Side-chain replacements in a minibinder against a bacterial DNA methyltransferase

The surface covered by the binder began at the N-terminal stretch of a bacterial DNA (cytosine-5-)-methyltransferase and continued across neighboring strands and loops. It offered a mixture of nonpolar side chains, charged groups and exposed backbone. The binder was a helical protein of 66 residues.

Target sequence: MKNFDPNTMRPRDNSVIRSVVSLFSGCGGLDLGFCGGFRFLGRDYERLPFSVVWASDLNVAACETYQHNLKHPIICGDIWEQLDKLPVHADVVIGGFPCQDVSVNGKGQAENGERTILYKAMIEAIRRLRPVAFVAENVKGLVSRKTFHQRLTEDFHALEDYKISQRVYMAANYGVPQKRERLFIVGMRGKKPFEHPAPSSPEWVTAGEALRDLESRSEDPKFSHIWSKAAASPDQGSRRLKKDAPATTIRAEHHGNTQWHYSLERRISLREAARLQSFPDDFVFSSGMRETERQIGNAVPPVLAWHIASALRDQIT

Starting binder sequence: MKKYSQEEIKKEFEEFVKASGAKNADEIRQAILLQLFNAKTPEDRHFFYSLYYFFHTQYEKYLKER

In silico complex, binder last:
């Protein structure tokens, strides 16, 4: 039987802790940003008053990475089978639903059934949980898929009592050393839509600034400082990072064509890719190389997520 | 990780609520979330997740059945 200290059971400053349900959580980049309490490139990103109380992803290896780093349970399985296990209440719902290449008919309906469209699972979770806010993420290219994007937008706007706003973020504008664009769809229950945070970084962080201290570091598998030894392709120069610019987009699916280091005759390491995605160095990847590449490439950059979460903290009551 | 029976977790929840001084569902939720927010060990996180689950699935239902 636990002994409870009453003096630790009330907020000292009247702050409210917000419960979070996380869907499509992956290795936890978005979730790490919402939690805060990490250091990246010499800067502290303060703890935010969010507590993830429920998380789900389909990929077993990603769930293992998630649980190791975020230190709370995650359910590995099909989201549609997990909806009945949601808590009764959550203050915030977050999720980076997969980019789907789902065929739709002329009425915008999925040809294989509505349950194959994964953002609809997020909408169903929102309907059940009635959060004060939700944050959905996808690739920028979604906005170019006109019919699908229109249907998705209509479905989010059909959520009662939510003010919806969308923005494509350039991660480099927020201290992430990468030219990465991502769509965010934010819903606020109440009178005002979410006011997206202004760029926090007047100058972009370069690949050189992010990676310079690793130039002389030997391979270290325990640190994930390991890289592919595959032979260089004829178009290697077009994939080489530029030292004085942010990195090009880190992709989950690159078929062995990972970016080359800006000055060394090797591909970037998994640790270098994680830094370009703004993961702190104490974030542990325990999967094999290709699975770790997928986890890193699929993630929302934690620093970008932190800026969005910080703005949300200031705007929810 | 210890698996809590329904009877065990209900007893721990009732003692938690008493110790917290919480007077309503919102205060109980905040007390549990604060413990989760401050948890230092996996064992403590697991325990307070179990309390959170009990609160949201069983306690609110129990009160409505009174």
């Amino acid at each position: 039987m636990k002994n409870f200290d009453p003096n630790t059971m009330r907020p000292r400053d009247n702050s409210v802790i917000r419960s979070v349900v996380s869907l499509f959580s992956g290795c936890g980049g978005l979730d790490l940003g919402f939690c805060g309490g990490f250091r990246f490139l010499g800067r502290d990103y303060e703890r935010l008053p969010f507590s993830v109380v429920w998380a789900s992803d389909l990929n077993v290896a990603a769930c293992e990475t998630y649980q190791h780093n975020l230190k709370h349970p995650i359910i590995c399985g099909d989201i549609w089978e997990q909806l009945d296990k949601l808590p009764v209440h959550a203050d915030v719902v977050i999720g980076g639903f997969p980019c789907q290449d789902v065929s739709v008919n002329g009425k915008g309906q999925a040809e294989n059934g509505e349950r194959t469209i994964l953002y609809k699972a997020m909408i169903e979770a929102i309907r059940r949980l009635r959060p004060v806010a939700f944050v959905a993420e996808n690739v920028k290219g979604l906005v170019s898929r006109k019919t699908f994007h229109q249907r998705l937008t209509e479905d989010f706007h059909a959520l009662e009592d939510y003010k919806i706003s969308q923005r494509v973020y350039m991660a480099a504008n927020y201290g992430v050393p990468q030219k990465r664009e991502r769509l965010f769809i934010v819903g606020m229950r109440g009178k005002k839509p979410f006011e997206h945070p202004a760029p926090s970084s007047p100058e972009w962080v370069t690949a050189g600034e992010a990676l310079r201290d690793l130039e002389s570091r030997s391979e270290d598998p325990k640190f994930s400082h390991i890289w592919s030894k595959a032979a260089a392709s004829p178009d290697q120069g077009s994939r080489r990072l530029k030292k004085d610019a942010p990195a090009t987009t880190i992709r989950a699916e690159h078929h062995g064509n990972t970016q080359w280091h800006y000055s060394l005759e090797r591909r970037i390491s998994l640790r270098e890719a994680a830094r370009l995605q703004s993961f702190p160095d104490d974030f542990v990847f325990s999967s094999g190389m290709r699975e770790t590449e997928r986890q890193i490439g699929n993630a929302v950059p934690p620093v970008l997520a932190w800026h969005i979460a910080s703005a949300l903290r200031d705007q929810i009551t | 990780m210890k698996k809590y029976s329904q009877e065990e977790i209900k007893k721990e929840f009732e003692e938690f609520v008493k110790a917290s001084g919480a007077k309503n569902a919102d205060e109980i939720r905040q007390a549990i979330l604060l413990q989760l927010f401050n948890a230092k060990t996996p064992e403590d996180r697991h325990f307070f997740y179990s309390l959170y689950y009990f609160f949201h699935t069983q306690y609110e239902k129990y009160l409505k059945e009174r």

In the starting model, the binder's first helix lay over target Met1, Phe4 and Met9. Its second helix ran from target Thr8 past Ile17 to Arg47, and its third reached from Lys2 and Phe4 to Val53, His72 and His89. All structures and effects described here came from computation, and none was measured in an experiment.

At each step, a script made one or two replacements in the template, meaning the leading design at that point, and the variant was compared with it.

Step 1. With Gln30→Phe, computed binding went down sharply. The glutamine, in the second helix, had rested against target Val16 and hydrogen-bonded to the backbone of Ile17. A phenyl ring could not make that bond and needed more room, which may explain the loss. The variant could not be placed reliably on the target, however, so its contacts remained unknown.

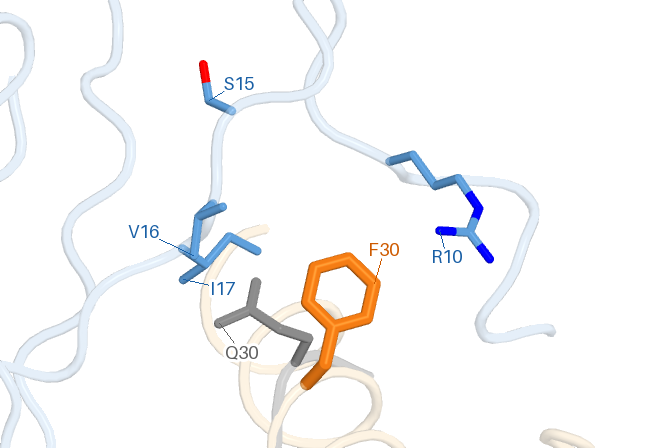
Gln30→Phe beside target Arg10, Ser15, Val16 and Ile17, with the old side chain in gray, the new one in orange and target residues in blue. Each close-up shows one of several predicted models, with close polar atoms joined by dashes; the discussion ignores those that don't recur across predictions.

Step 2. Ser20→Arg/Arg29→Phe sent computed binding down. In the first helix, Arg20 stayed against target Met9, but a hydrogen bond to the Met9 backbone took the place of the serine's backbone bond to Arg10. In the second helix, Phe29 leaned on target His89, which the arginine had only grazed. Binder His56 gained contacts, while the first helix lost some with target Met1 and Phe4. That loosening may have outweighed the gains, though neither replacement could be blamed individually.

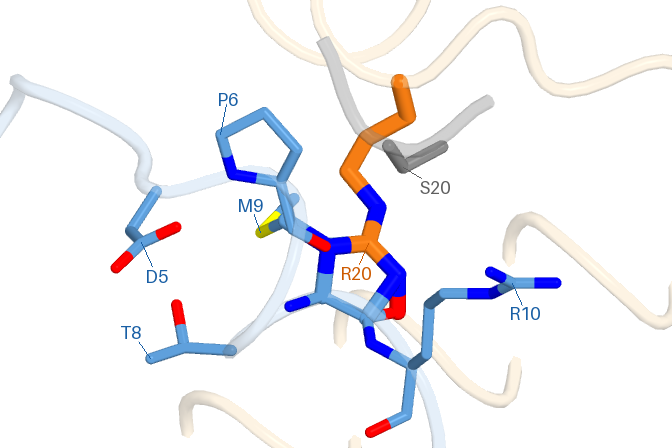
Ser20→Arg with target Thr8, Met9 and Arg10.

Step 3. Computed binding went up with Leu34→Tyr/Phe48→Tyr. Both tyrosines kept their predecessors' partners: position 34 in the second helix covered target Met9, Arg10 and Pro11, and position 48 in the third met Phe4. Elsewhere, binder Glu15 reached target Phe4, and binder Glu27 and Arg29 formed salt bridges with target Arg10 and Asp91, respectively. Broad rings with polar tips plausibly suited this partly polar stretch, but the credit belonged to the pair. This variant became the template.

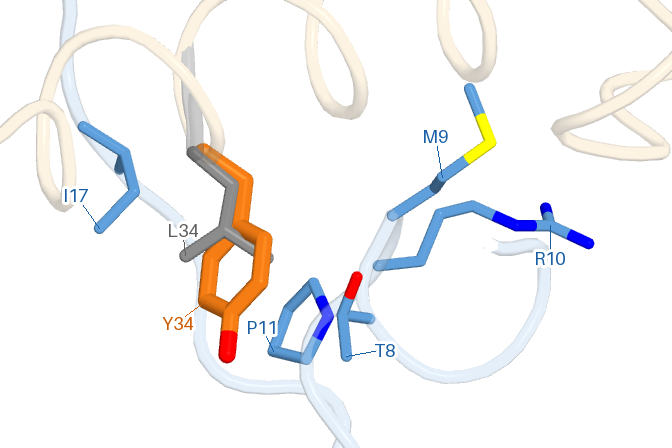
Leu34→Tyr with target Met9, Arg10 and Pro11.

Step 4. After Arg29→Lys/Phe37→Asn, computed binding went far down. Lys29 preserved the salt bridge to target Asp91 but no longer lay against His89. Phe37, in the second helix, had spanned target Ile17, Arg47, Leu48 and Pro49, whereas the asparagine reached only Arg47 and Ser51, hydrogen-bonding to both. Binder Tyr53 and His56 also lost bonds to the target backbone. The new polar contacts probably could not repay the loss of a large nonpolar ring, although the lysine may have contributed.

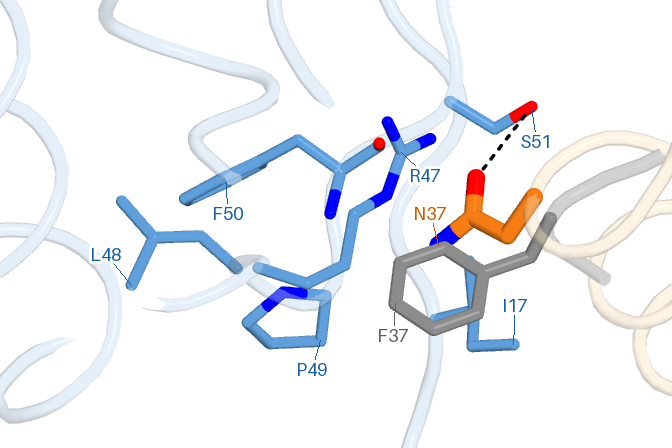
Phe37→Asn among target Ile17, Arg47, Leu48, Pro49 and Ser51.

Step 5. Phe16→Leu/Leu33→Thr drove computed binding steeply down. Leu16, in the first helix, still touched target Phe4 and Met9, and Thr33, in the second, still touched Ile17 and Ser19. Around them, binder Gln30 lost its bond to the Ile17 backbone and binder Ala19 left Met9, despite new contacts from binder Gln35 and Tyr52. Both new side chains were smaller and may have filled their sites less well. Threonine was also more polar and less suited to a helix, but this step could not separate the two replacements.

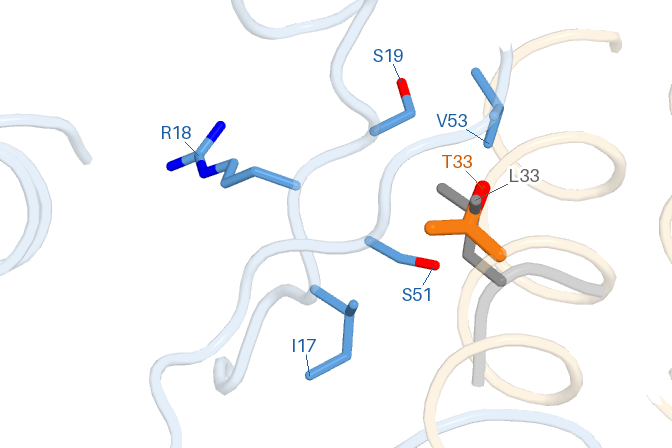
Leu33→Thr near target Ile17 and Ser19.

Step 6. Glu12→Lys left computed binding about level. The glutamate, in the first helix, had lain against target Met1 and hydrogen-bonded to the backbone of Met1 and Lys2. The lysine merely brushed Met1, Lys2 and Phe4. Bonds to a possibly mobile chain end were apparently worth little, and the template stayed as it was.

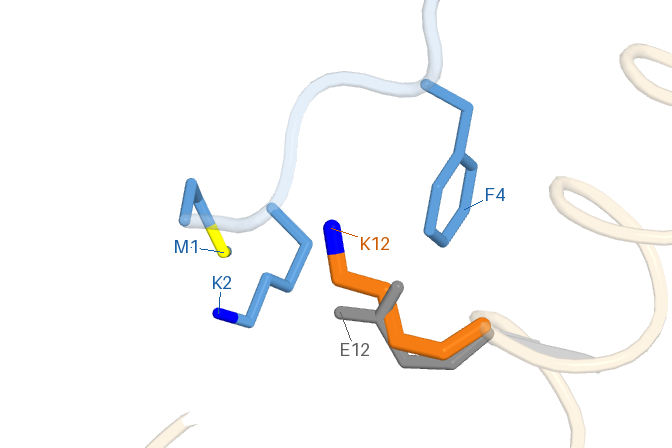
Glu12→Lys next to target Met1, Lys2 and Phe4.

Step 7. For Leu36→Ile/Tyr49→Glu, computed binding went down. Position 36, in the second helix, only skimmed target Ser51 with either side chain. In the third helix, Tyr49 had hydrogen-bonded to the backbone of target Val52 and lain against His72 and Pro73, and of these the glutamate kept only His72. Binder Arg45 also came near the like charge of target Arg47. The missing tyrosine seemed the likelier cause, though it was not isolated here.

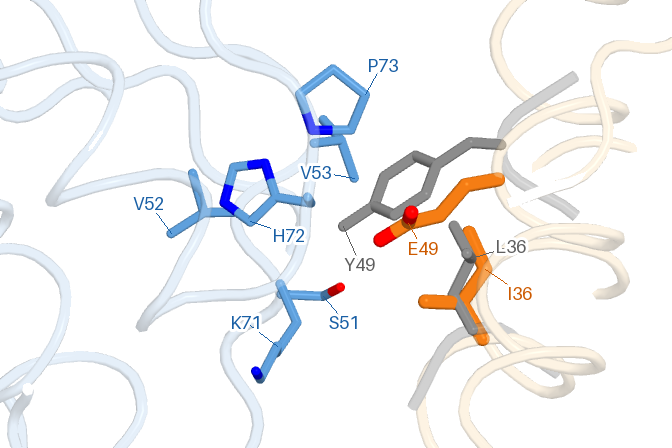
Tyr49→Glu/Leu36→Ile with target Ser51, Val52, His72 and Pro73.

Step 8. Ala22→Thr made no real difference to computed binding. This residue sat in the loop after the first helix and, as alanine or threonine, hardly reached target Arg10. Binder Glu60 picked up a contact with target Val88, without evident benefit. The position seemed too peripheral for so modest a change to matter.

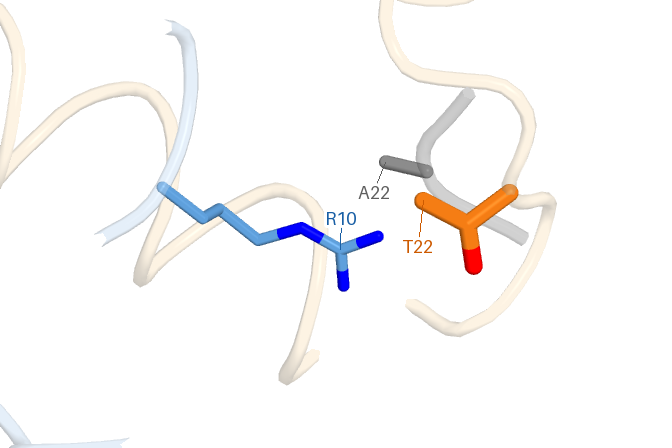
Ala22→Thr near target Arg10.

Step 9. With His56→Met, computed binding went up by a large margin. The histidine, in the third helix, had touched target Pro87, Val88 and His89 and hydrogen-bonded to the Val88 backbone. Methionine retained only Pro87, so the contacts alone did not explain the gain. Possibly a flexible, nonpolar side chain fitted the proline better and cost less to remove from water. Met56 joined the two tyrosines in the new template.

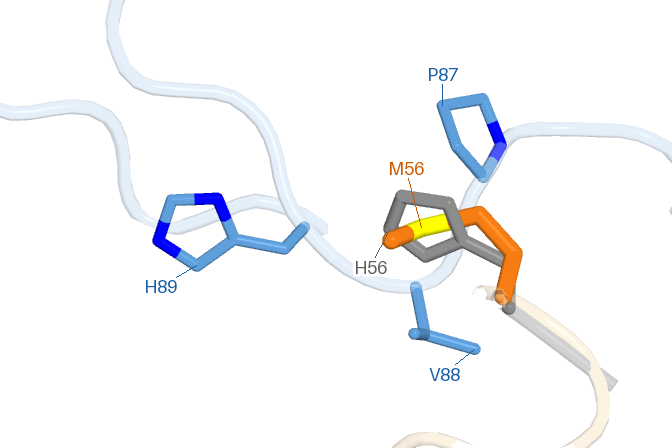
His56→Met beside target Pro87, Val88 and His89.

Step 10. Computed binding went down heavily with Tyr49→Val. The short side chain scarcely reached target Val53, His72 and Pro73, and the hydrogen bond to the Val52 backbone disappeared. Binder Leu36, Pro42 and Arg45 made new contacts, while binder Arg29 and Tyr59 let go of target His89. Together with step 7, this suggested that the site wanted tyrosine's combination of reach, ring surface and hydroxyl group, which neither glutamate nor valine supplied.

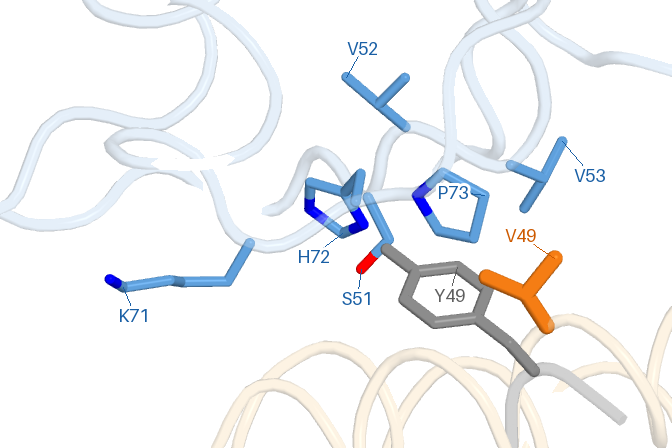
Tyr49→Val with target Val52, Val53, His72 and Pro73.

Step 11. Ala19→Tyr held computed binding roughly steady. The alanine, in the first helix, already touched target Phe4 and Met9. Tyrosine added Pro6, and the backbone of binder Gly21 bonded to target Arg10. There was evidently room for a ring, but the extra contact brought no clear advantage, and alanine remained.

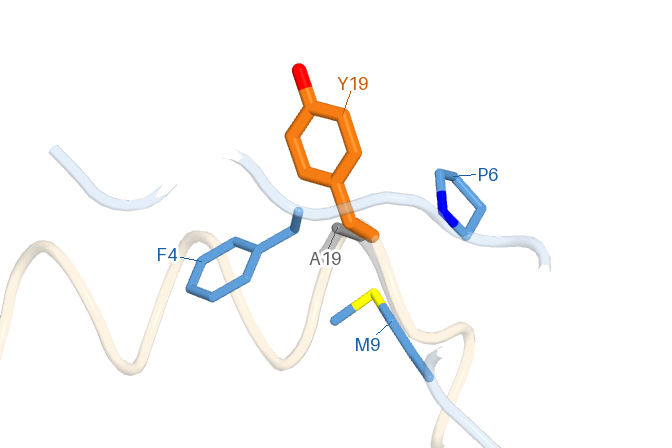
Ala19→Tyr against target Phe4, Pro6 and Met9.

Step 12. Under Glu12→Asn, computed binding was essentially unchanged. The shorter, neutral side chain gave up the bond to the backbone of target Lys2 and made only glancing contact with Met1 and Phe4. Binder Glu15 also slipped off Phe4. With negative, positive and neutral residues all faring alike, charge at position 12 appeared unimportant.

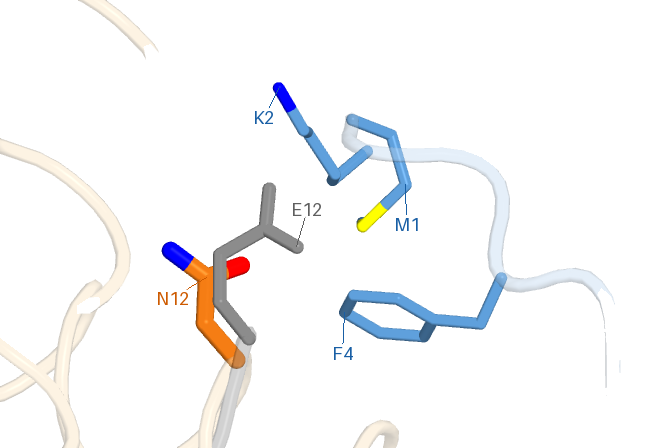
Glu12→Asn next to target Met1, Lys2 and Phe4.

Step 13. The binder replacements Met1→Leu/Phe16→Leu kept computed binding about where it was. The binder's first residue had no lasting contact with the target in either form. Leu16 again met target Phe4 and Met9, and binder Gln35 moved against Met9 as binder Ala19 left it. Since leucine was tolerated here, Leu33→Thr became the likelier cause of the drop in step 5, although the template had changed in between. Neither leucine was carried forward.

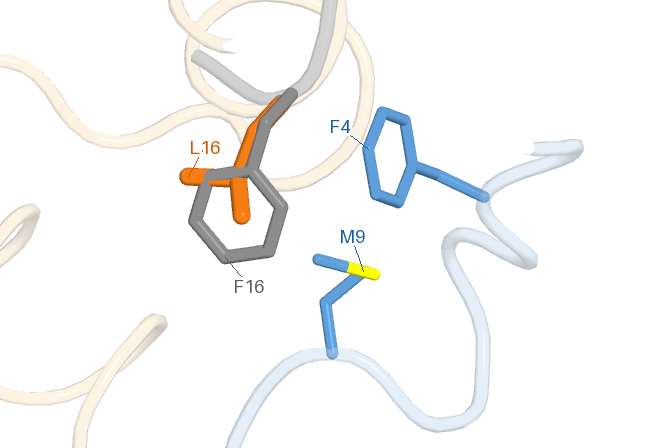
Phe16→Leu against target Phe4 and Met9.

Step 14. Tyr52→Asn took computed binding a long way down. Both side chains touched target Val53 from the third helix, but their neighbors rearranged. Binder Tyr49 moved its hydrogen bond from the backbone of target Val52 to that of Val53, and binder Tyr53 moved its own from Val53 to Lys85. The large ring had probably both covered the valine and helped hold the adjacent tyrosines in register.

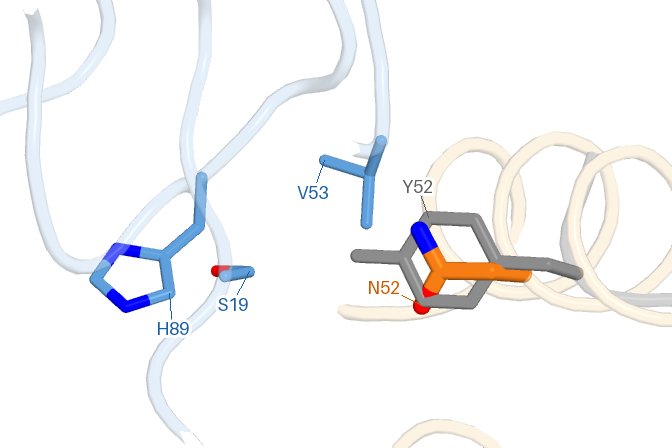
Tyr52→Asn with target Ser19, Val53 and His89.

Step 15. With Ala19→Met, computed binding stayed much the same. Like tyrosine before it, methionine added target Pro6 to the contacts with Phe4 and Met9, and binder Glu12 settled against target Lys2. Again the position seemed to accept bulk without rewarding it, and the template was retained.

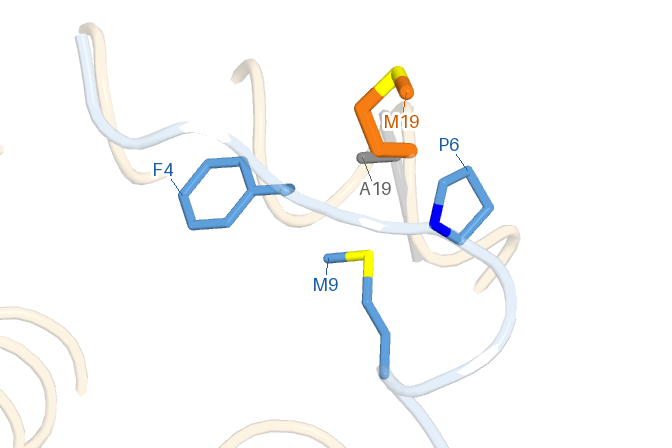
Ala19→Met against target Phe4, Pro6 and Met9.

The best design overall was the template from step 9, carrying Leu34→Tyr/Phe48→Tyr/His56→Met. Its computed binding was far above that of the starting design, and its interface was predicted with confidence.

Final binder sequence: MKKYSQEEIKKEFEEFVKASGAKNADEIRQAILYQLFNAKTPEDRHFYYSLYYFFMTQYEKYLKER

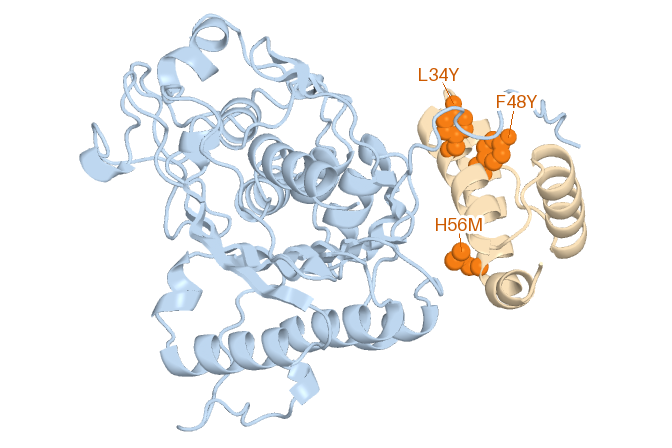
The whole final complex, with the target in pale blue, the binder in pale orange and the side chains that differ from the start as orange spheres.

For this target, the predictions favored large side chains in the middle of the interface, with polar groups placed to meet exposed backbone. On the binder, that meant Gln30 bonding to the backbone of target Ile17, and Tyr49 and Tyr52 covering the region around target Val52, Val53, His72 and Pro73. Nonpolar Leu33 and Phe37 against target Ile17 also appeared important, on the less certain evidence of paired replacements.

Toward the edges, the predictions preferred methionine to histidine at binder position 56, beside target Pro87. They also favored the tyrosine pair at 34 and 48 over the target's N-terminal stretch, which came with salt bridges to target Arg10 and Asp91. Binder positions 12, 19 and 22 tolerated the replacements tried, and position 16 appeared to accept leucine. What they argued against was phenylalanine at 30, smaller residues in place of the tyrosines at 49 and 52, and probably small polar residues at 33 and 37.